# Fitting a helical minibinder to a hemerythrin-like domain

A surface that mixes greasy side chains with charged ones asks two things of a binder: cover the hydrocarbon, and leave each nearby charge with a partner or access to water. This site on a hemerythrin-like domain-containing protein from Sphingomonas posed that problem across neighboring helices. All structures and binding effects described here are computed estimates that only experiments could confirm.

The target sequence: MTSSIDTAKNAIEQQHAAIVDCCAMLVSQLRPDVSIEEIGKARMRLAKLLHDNVIAEEAAINGPIRRLPTAKRPLHFVDLGAEAADLRRRYTEHVGLWSIPAISEDREGYAVSVRALVAALSGHLSRKRAALPGWWRAIAHL

The starting 75-residue minibinder: MSEIEELDELLDAVEDAVDEVEKRGIDAEDLLFRVRDGYERVVFGLLDGRSVSPAKSPLRRLLRIVRAVLRAHRR

Modelled complex:
Amino acid sequence: MTSSIDTAKNAIEQQHAAIVDCCAMLVSQLRPDVSIEEIGKARMRLAKLLHDNVIAEEAAINGPIRRLPTAKRPLHFVDLGAEAADLRRRYTEHVGLWSIPAISEDREGYAVSVRALVAALSGHLSRKRAALPGWWRAIAHL
Amino acid sequence: MSEIEELDELLDAVEDAVDEVEKRGIDAEDLLFRVRDGYERVVFGLLDGRSVSPAKSPLRRLLRIVRAVLRAHRR
């Protein structure tokens, strides 16, 4: 039965939803009355969600698709892979700039940075969601 | 237990320990800042391609620090 592909598909969909929800939480916490501890907790949760998602996608999607010749890889696989790498770099830079003391000293700068990063990540996940049916079809033919 | 499963258990354990400090109302703001910062640095190093195996030692260190605070503040 194909339950292992269906299981991975469901797990990845749940991870994307959880990441989107966590991003919405980060944005909701840009109000000045929200504690630094709440922000730190949400950032720590997002880090774990991103870690889990990268591992799951490498195993269930990216590894299998890389077994295809480059010319036969499905639409947007290369482009969205490059986008994901760029987003990881941007997020790493964001975390390095915005330590919790830095947030306390400049909440407005943090807010601008968070909104930009969340928008880019949300857009990436939306584009990936649109591409995924084709990627799963390619994986199923392996 | 695989390296990735052991790493994930350490990540969960640190998160759970930090949550417990907060639930008990322990005044450890500076410690929680350092622990969260260290946790994020480990995770984003992994996202940048660093190996799983060397990531476990920093996580164990963070876990020991938080657990020492929990032991010192028993009710």

The binder's first helix lay against target M44, K48, H51 and I55, while its second stretched from target E37 and I100 to R88 and T92. Each step mutated the working design, meaning the best one found so far.

## The middle of the second helix

Step 1 combined R36K with E40S and ranked far worse. Binder R36 had formed a salt bridge with target E37 and lain across G40, K41 and M44, while binder E40 had paired with target R43. Lysine kept a charge but lacked arginine's flat tip, and serine was short and neutral. The variant could not be placed reliably on the target, and neither mutation was kept.

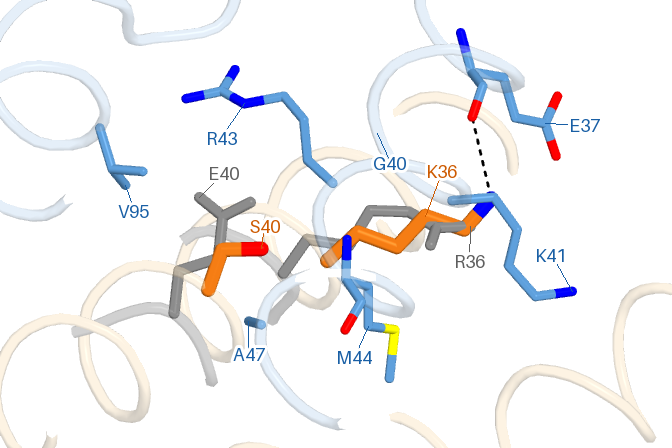
R36K and E40S near target E37, R43 and M44, with old side chains in gray, new ones in orange and target residues in blue. Each close-up shows one of several predicted models, with close polar atoms joined by dashes; some don't hold up in repeat predictions, and the text doesn't count them.

## The flanks of the interface

In step 2, L11M, E15S and D48Y were expected to hurt badly. Binder M11 kept leucine's contacts, but S15 only grazed target M44. Binder Y48 still leaned on target T92, without aspartate's hydrogen bond, and binder L47 lost its hold on target R88. The bulky ring may have disturbed that end of the interface, although its effect was not isolated.

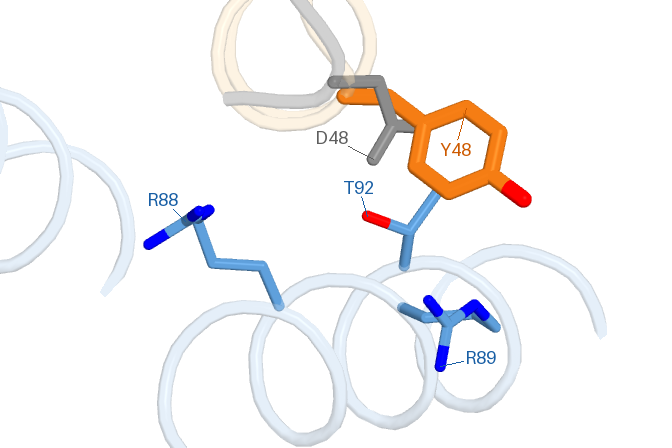
D48Y beside target R88, R89 and T92.

Step 3, D12F with E29D, was inferior by the score. Binder D12 had made a salt bridge with target K48, whereas phenylalanine found no lasting partner, and binder E15 took over the lysine. Binder D29 came up against target E37, putting two negative charges together. That repulsion or the unburied ring could have contributed.

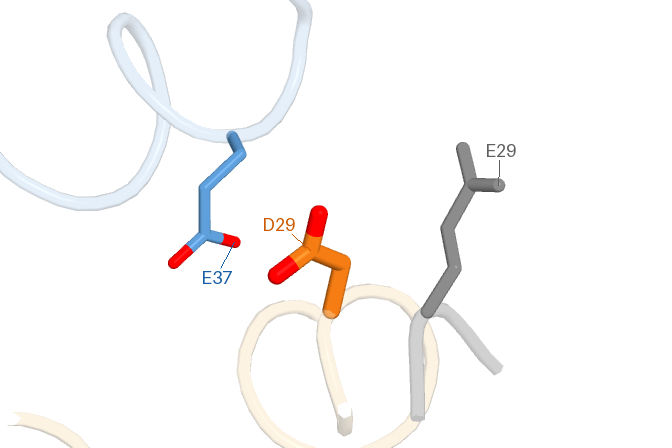
E29D next to target E37.

## Around target M44 and R43

E15D, E22P and Y39W made up step 4, which ranked far worse. Binder E15 and Y39 had both rested on target M44, and E22 had sat near target E37. No dependable bound structure emerged to show new contacts. Proline lacks the backbone hydrogen that helps hold a helix together, making it one suspect alongside the larger tryptophan.

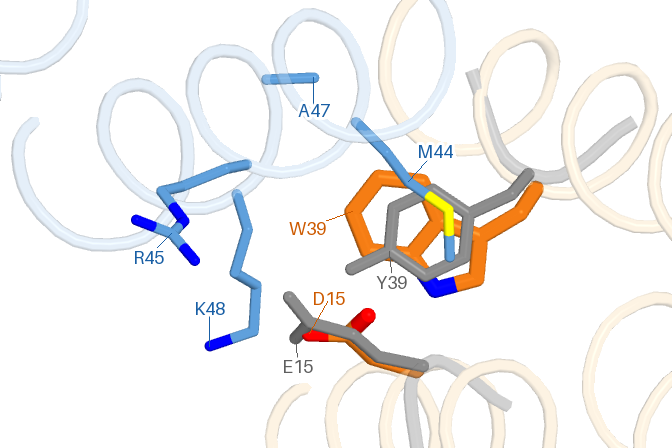
Y39W and E15D around target M44, A47 and K48.

Step 5 paired E29S with Y39M and was far inferior by the score. Binder E29 had no steady contact to lose, which pointed tentatively to Y39: a flexible methionine might cover target M44 less well than a ring. With the binding geometry unresolved, that remained a guess.

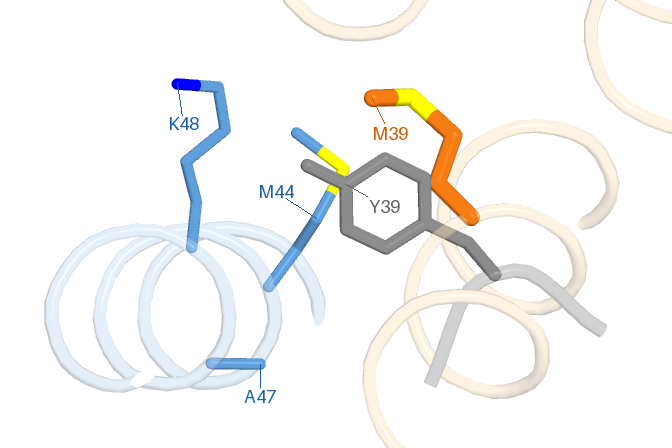
Y39M beside target M44, A47 and K48.

Step 6 exchanged acids through E22D, E40D and D48E, and was expected to hurt greatly. Binder E40 had paired with target R43, and binder D48 had hydrogen-bonded to target T92, but the variant had no trustworthy placement. Every charge was preserved, so altered reach or aspartate's poorer fit in helices may have mattered.

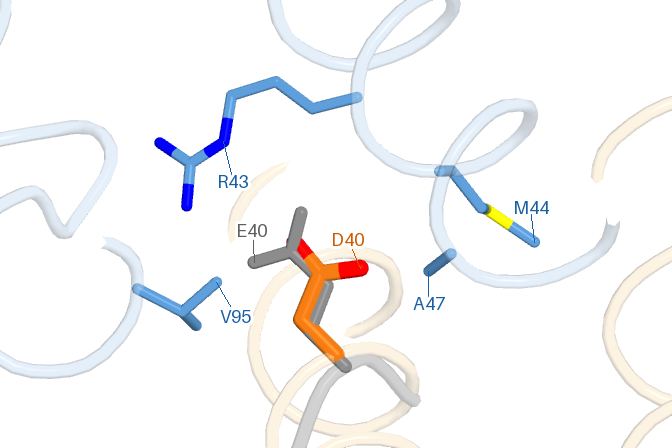
E40D near target R43, M44 and V95.

## The first helix and target H51

L11E and V14Y, in step 7, ranked far worse. Binder L11 had nestled against target K48 and H51, while binder V14 only brushed target M44. The variant's position was uncertain. Plausibly, glutamate was costly to remove from water, or tyrosine needed more room than valine had left.

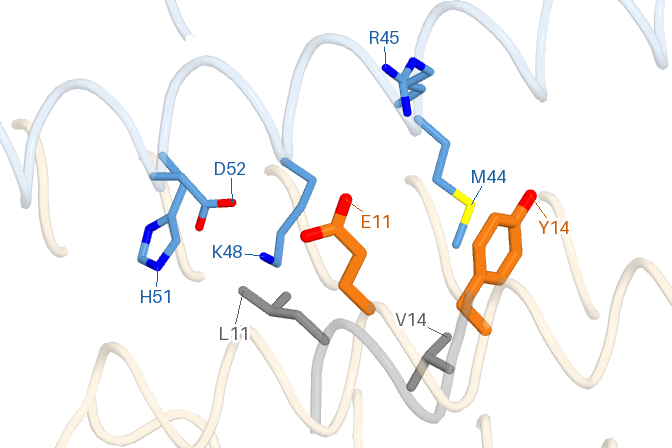
L11E and V14Y, laid onto the earlier design's pose, near target M44, K48 and H51.

Step 8 introduced L7R and E40R, a pair far inferior by the score. Binder L7 had made only glancing contact with target H51, and binder E40 had faced target R43. No reliable complex was predicted. One arginine might have repelled target R43, while the other put a charge in place of a hydrophobic residue.

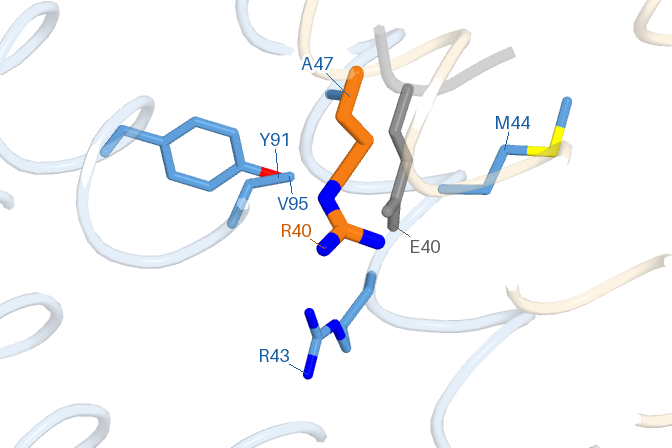
E40R near target R43, Y91 and V95.

For step 9, L11F, E15T and R36G were expected to hurt severely. The original residues had together covered the target from E37 to H51, and their replacements settled into no clear arrangement. Glycine both removed a side chain and favored a looser helix, though the other mutations may have shared the blame.

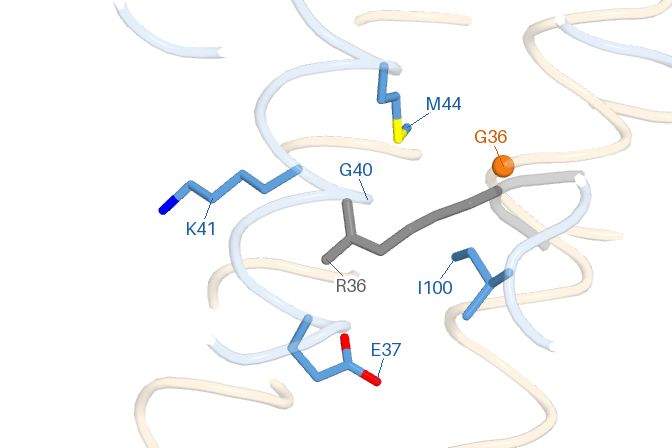
R36G, laid onto the earlier design's pose, opposite target E37, G40, K41 and M44.

Step 10 brought D8Y and L32V, and ranked far worse. Binder Y8 lay against target H51 and I55, giving up aspartate's hydrogen bond to the histidine. Binder V32, like the leucine, hardly reached target E37. Some contacts appeared elsewhere, but binder L11 lost target K48 and H51, suggesting that the ring displaced useful packing. The starting sequence remained the working design.

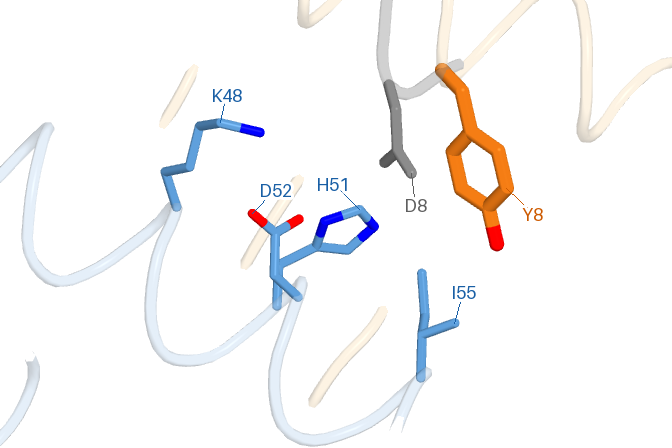
D8Y among target K48, H51, D52 and I55.

## Target G40 and the I100 edge

Step 11 combined F33T, R36Y and D37E. It ranked better and became the working design. Binder Y36 gave up arginine's salt bridge but lay across target E37, G40, K41 and M44. Because glycine has no side chain, it leaves a shallow patch that can suit a flat ring.

Binder T33 kept contact with target I100 but lost P101. Binder E37 reached the backbone of target I100 with a hydrogen bond, where the shorter aspartate had found no steady partner. On the first helix, binder V18 met target M44 and binder D19 paired with target K41. The mutations arrived together, so none could take sole credit.

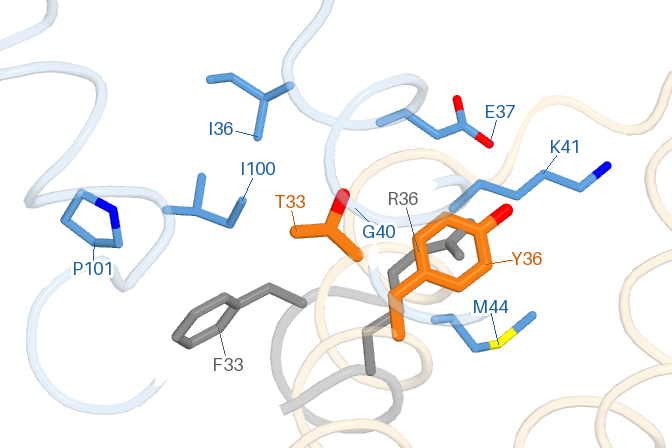
R36Y and F33T near target G40, M44, I100 and P101.

## Along the second helix

L32G, V43E and L47N, in step 12, were far inferior by the score to the new working design. Binder V43 had sat on target A47, and binder L47 on target V54 and R88. The variant could not be positioned with confidence. Making both side chains polar probably spoiled a hydrophobic patch, and glycine may have weakened the helix.

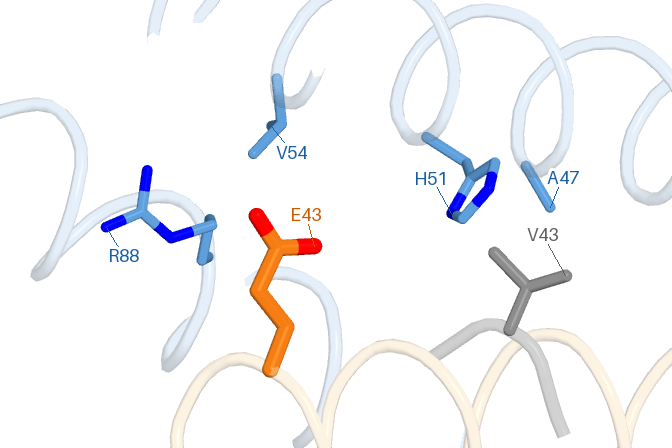
V43E, laid onto the earlier design's pose, near target A47, H51 and V54.

Step 13, with L11F, E29Q and Y36D, ranked far worse. It yielded no credible bound arrangement. Aspartate removed the ring that had covered target G40 and would have brought negative charge near target E37. That offered one explanation, and crowding of target H51 by binder F11 offered another.

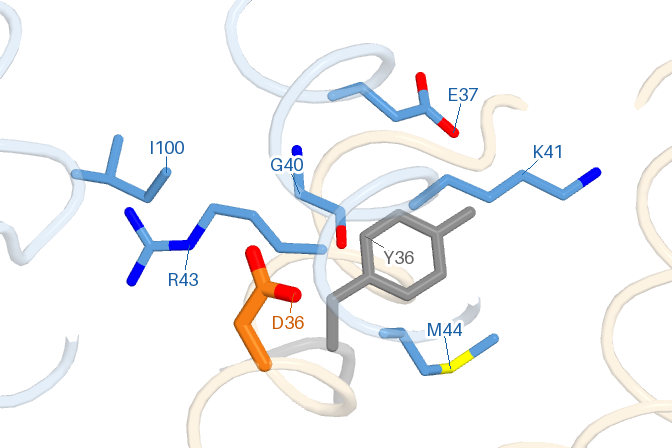
Y36D, laid onto the earlier design's pose, opposite target E37, G40 and K41.

## The surface around target Y91 and V95

Step 14 paired E29P with F44A and was expected to help greatly, so both were carried forward. Binder F44 had contacted target A47, L50, Y91 and V95. Alanine sat against target Y91, T92 and V95, with a backbone hydrogen bond to T92, and binder L47 gained target Y91. The smaller residue may have let the helix seat more snugly.

Meanwhile, binder P29 only skimmed target E37, ending a close approach between like charges. Proline is also easier to accommodate near a helix's start, as here. Either mutation, or both, could have driven the gain.

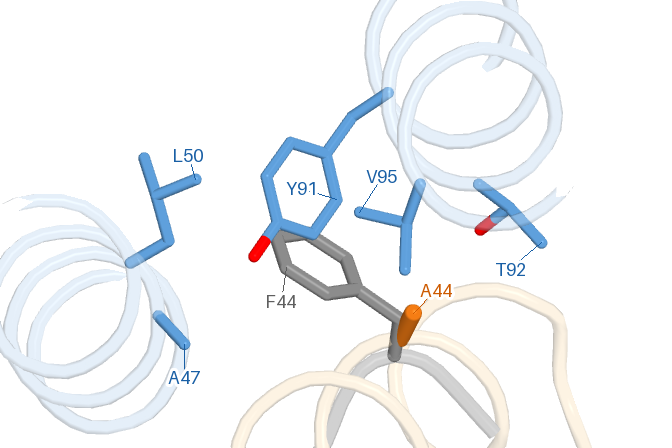
F44A among target A47, L50, Y91, T92 and V95.

Step 15 tried D8N, E40A and L47F, ranked about the same, and was not kept. Binder N8 preserved the hydrogen bond to target H51. Binder F47 retained leucine's partners and added target H51, while binder A40 lost the salt bridge to target R43. That bridge appeared dispensable here, unless gains elsewhere masked its loss.

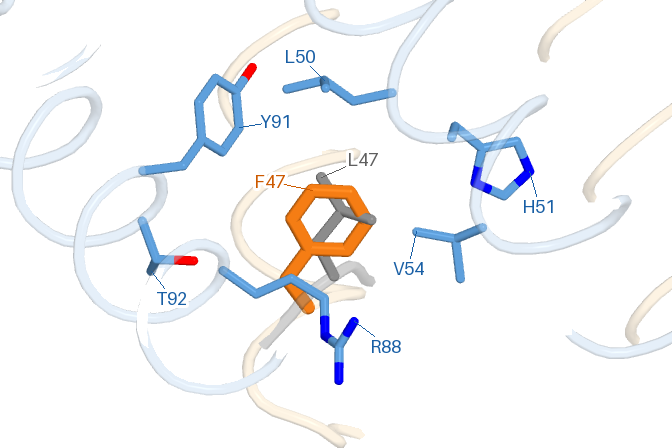
L47F near target L50, H51, V54, R88 and Y91.

A44V and L47E, in step 16, were inferior by the score. Binder V44 touched the same target residues as alanine but lost the backbone hydrogen bond to T92. Binder E47 held none of leucine's contacts with target L50, V54, R88 and Y91. Despite the nearby arginine, this patch seemed to prefer hydrocarbon to an acid.

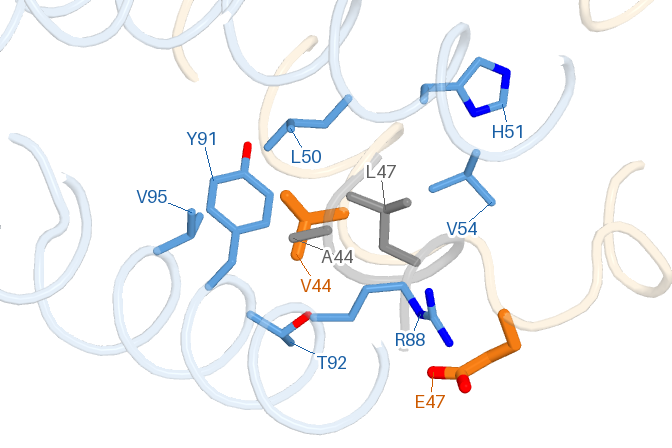
A44V and L47E near target L50, V54, R88, Y91 and T92.

Step 17 combined E22D, E40A and D48R and was expected to make little difference, leaving the working design in place. Binder D22 maintained the salt bridge that E22 had by then formed with target K41, and binder R48 rested on target T92 as aspartate had. Binder A40 again gave up the pairing with target R43 at no clear net cost.

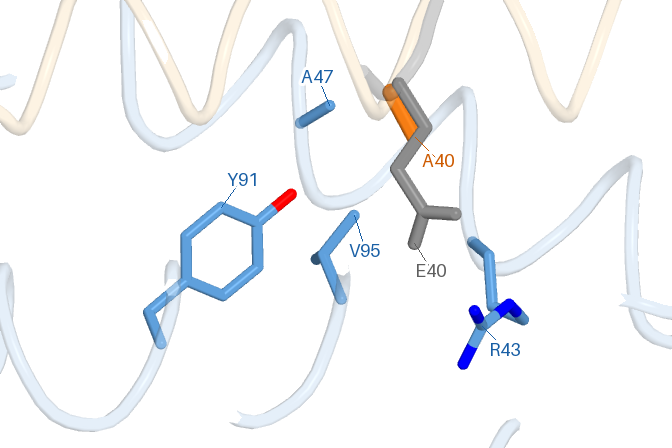
E40A near target R43, A47, Y91 and V95.

## The whole interface

The best design came from step 14 and carried E29P, F33T, R36Y, D37E and F44A. It ranked far better than the start, with a confidently predicted interface.

Its sequence: MSEIEELDELLDAVEDAVDEVEKRGIDAPDLLTRVYEGYERVVAGLLDGRSVSPAKSPLRRLLRIVRAVLRAHRR

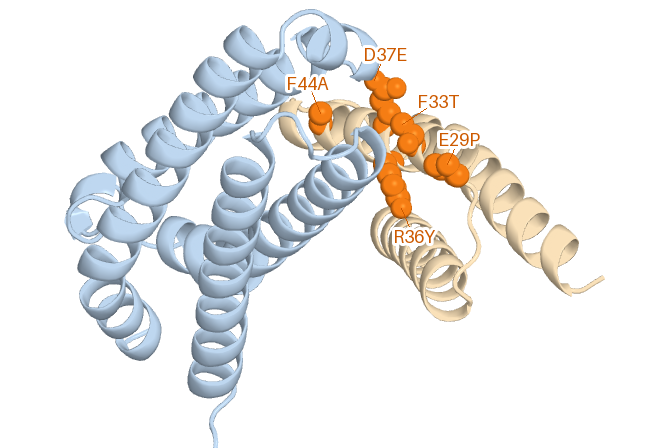
The final complex, with the target in pale blue, the binder in pale orange and side chains that differ from the start as orange spheres.

The predictions favored a second helix whose side chains matched the target's contours, although every preference came from grouped mutations. That meant a ring at binder position 36 over target G40, a glutamate at binder 37 reaching the backbone of target I100, and a small residue at binder 44 against target Y91, T92 and V95. Binder 47 suited leucine or phenylalanine, and binder 29 an uncharged residue near target E37.

The favored designs also kept binder L11, Y39 and V43 for packing, and a hydrogen-bonding residue at binder 8 for target H51. Acids at binder 12 and 22 met target K48 and K41, while binder 40 and 48 tolerated alanine and arginine in the improved design. The predictions disfavored combinations that put charges on hydrophobic contacts, added glycine or proline well inside a helix, or replaced the polar contacts at binder 8 and 12 with bulky rings.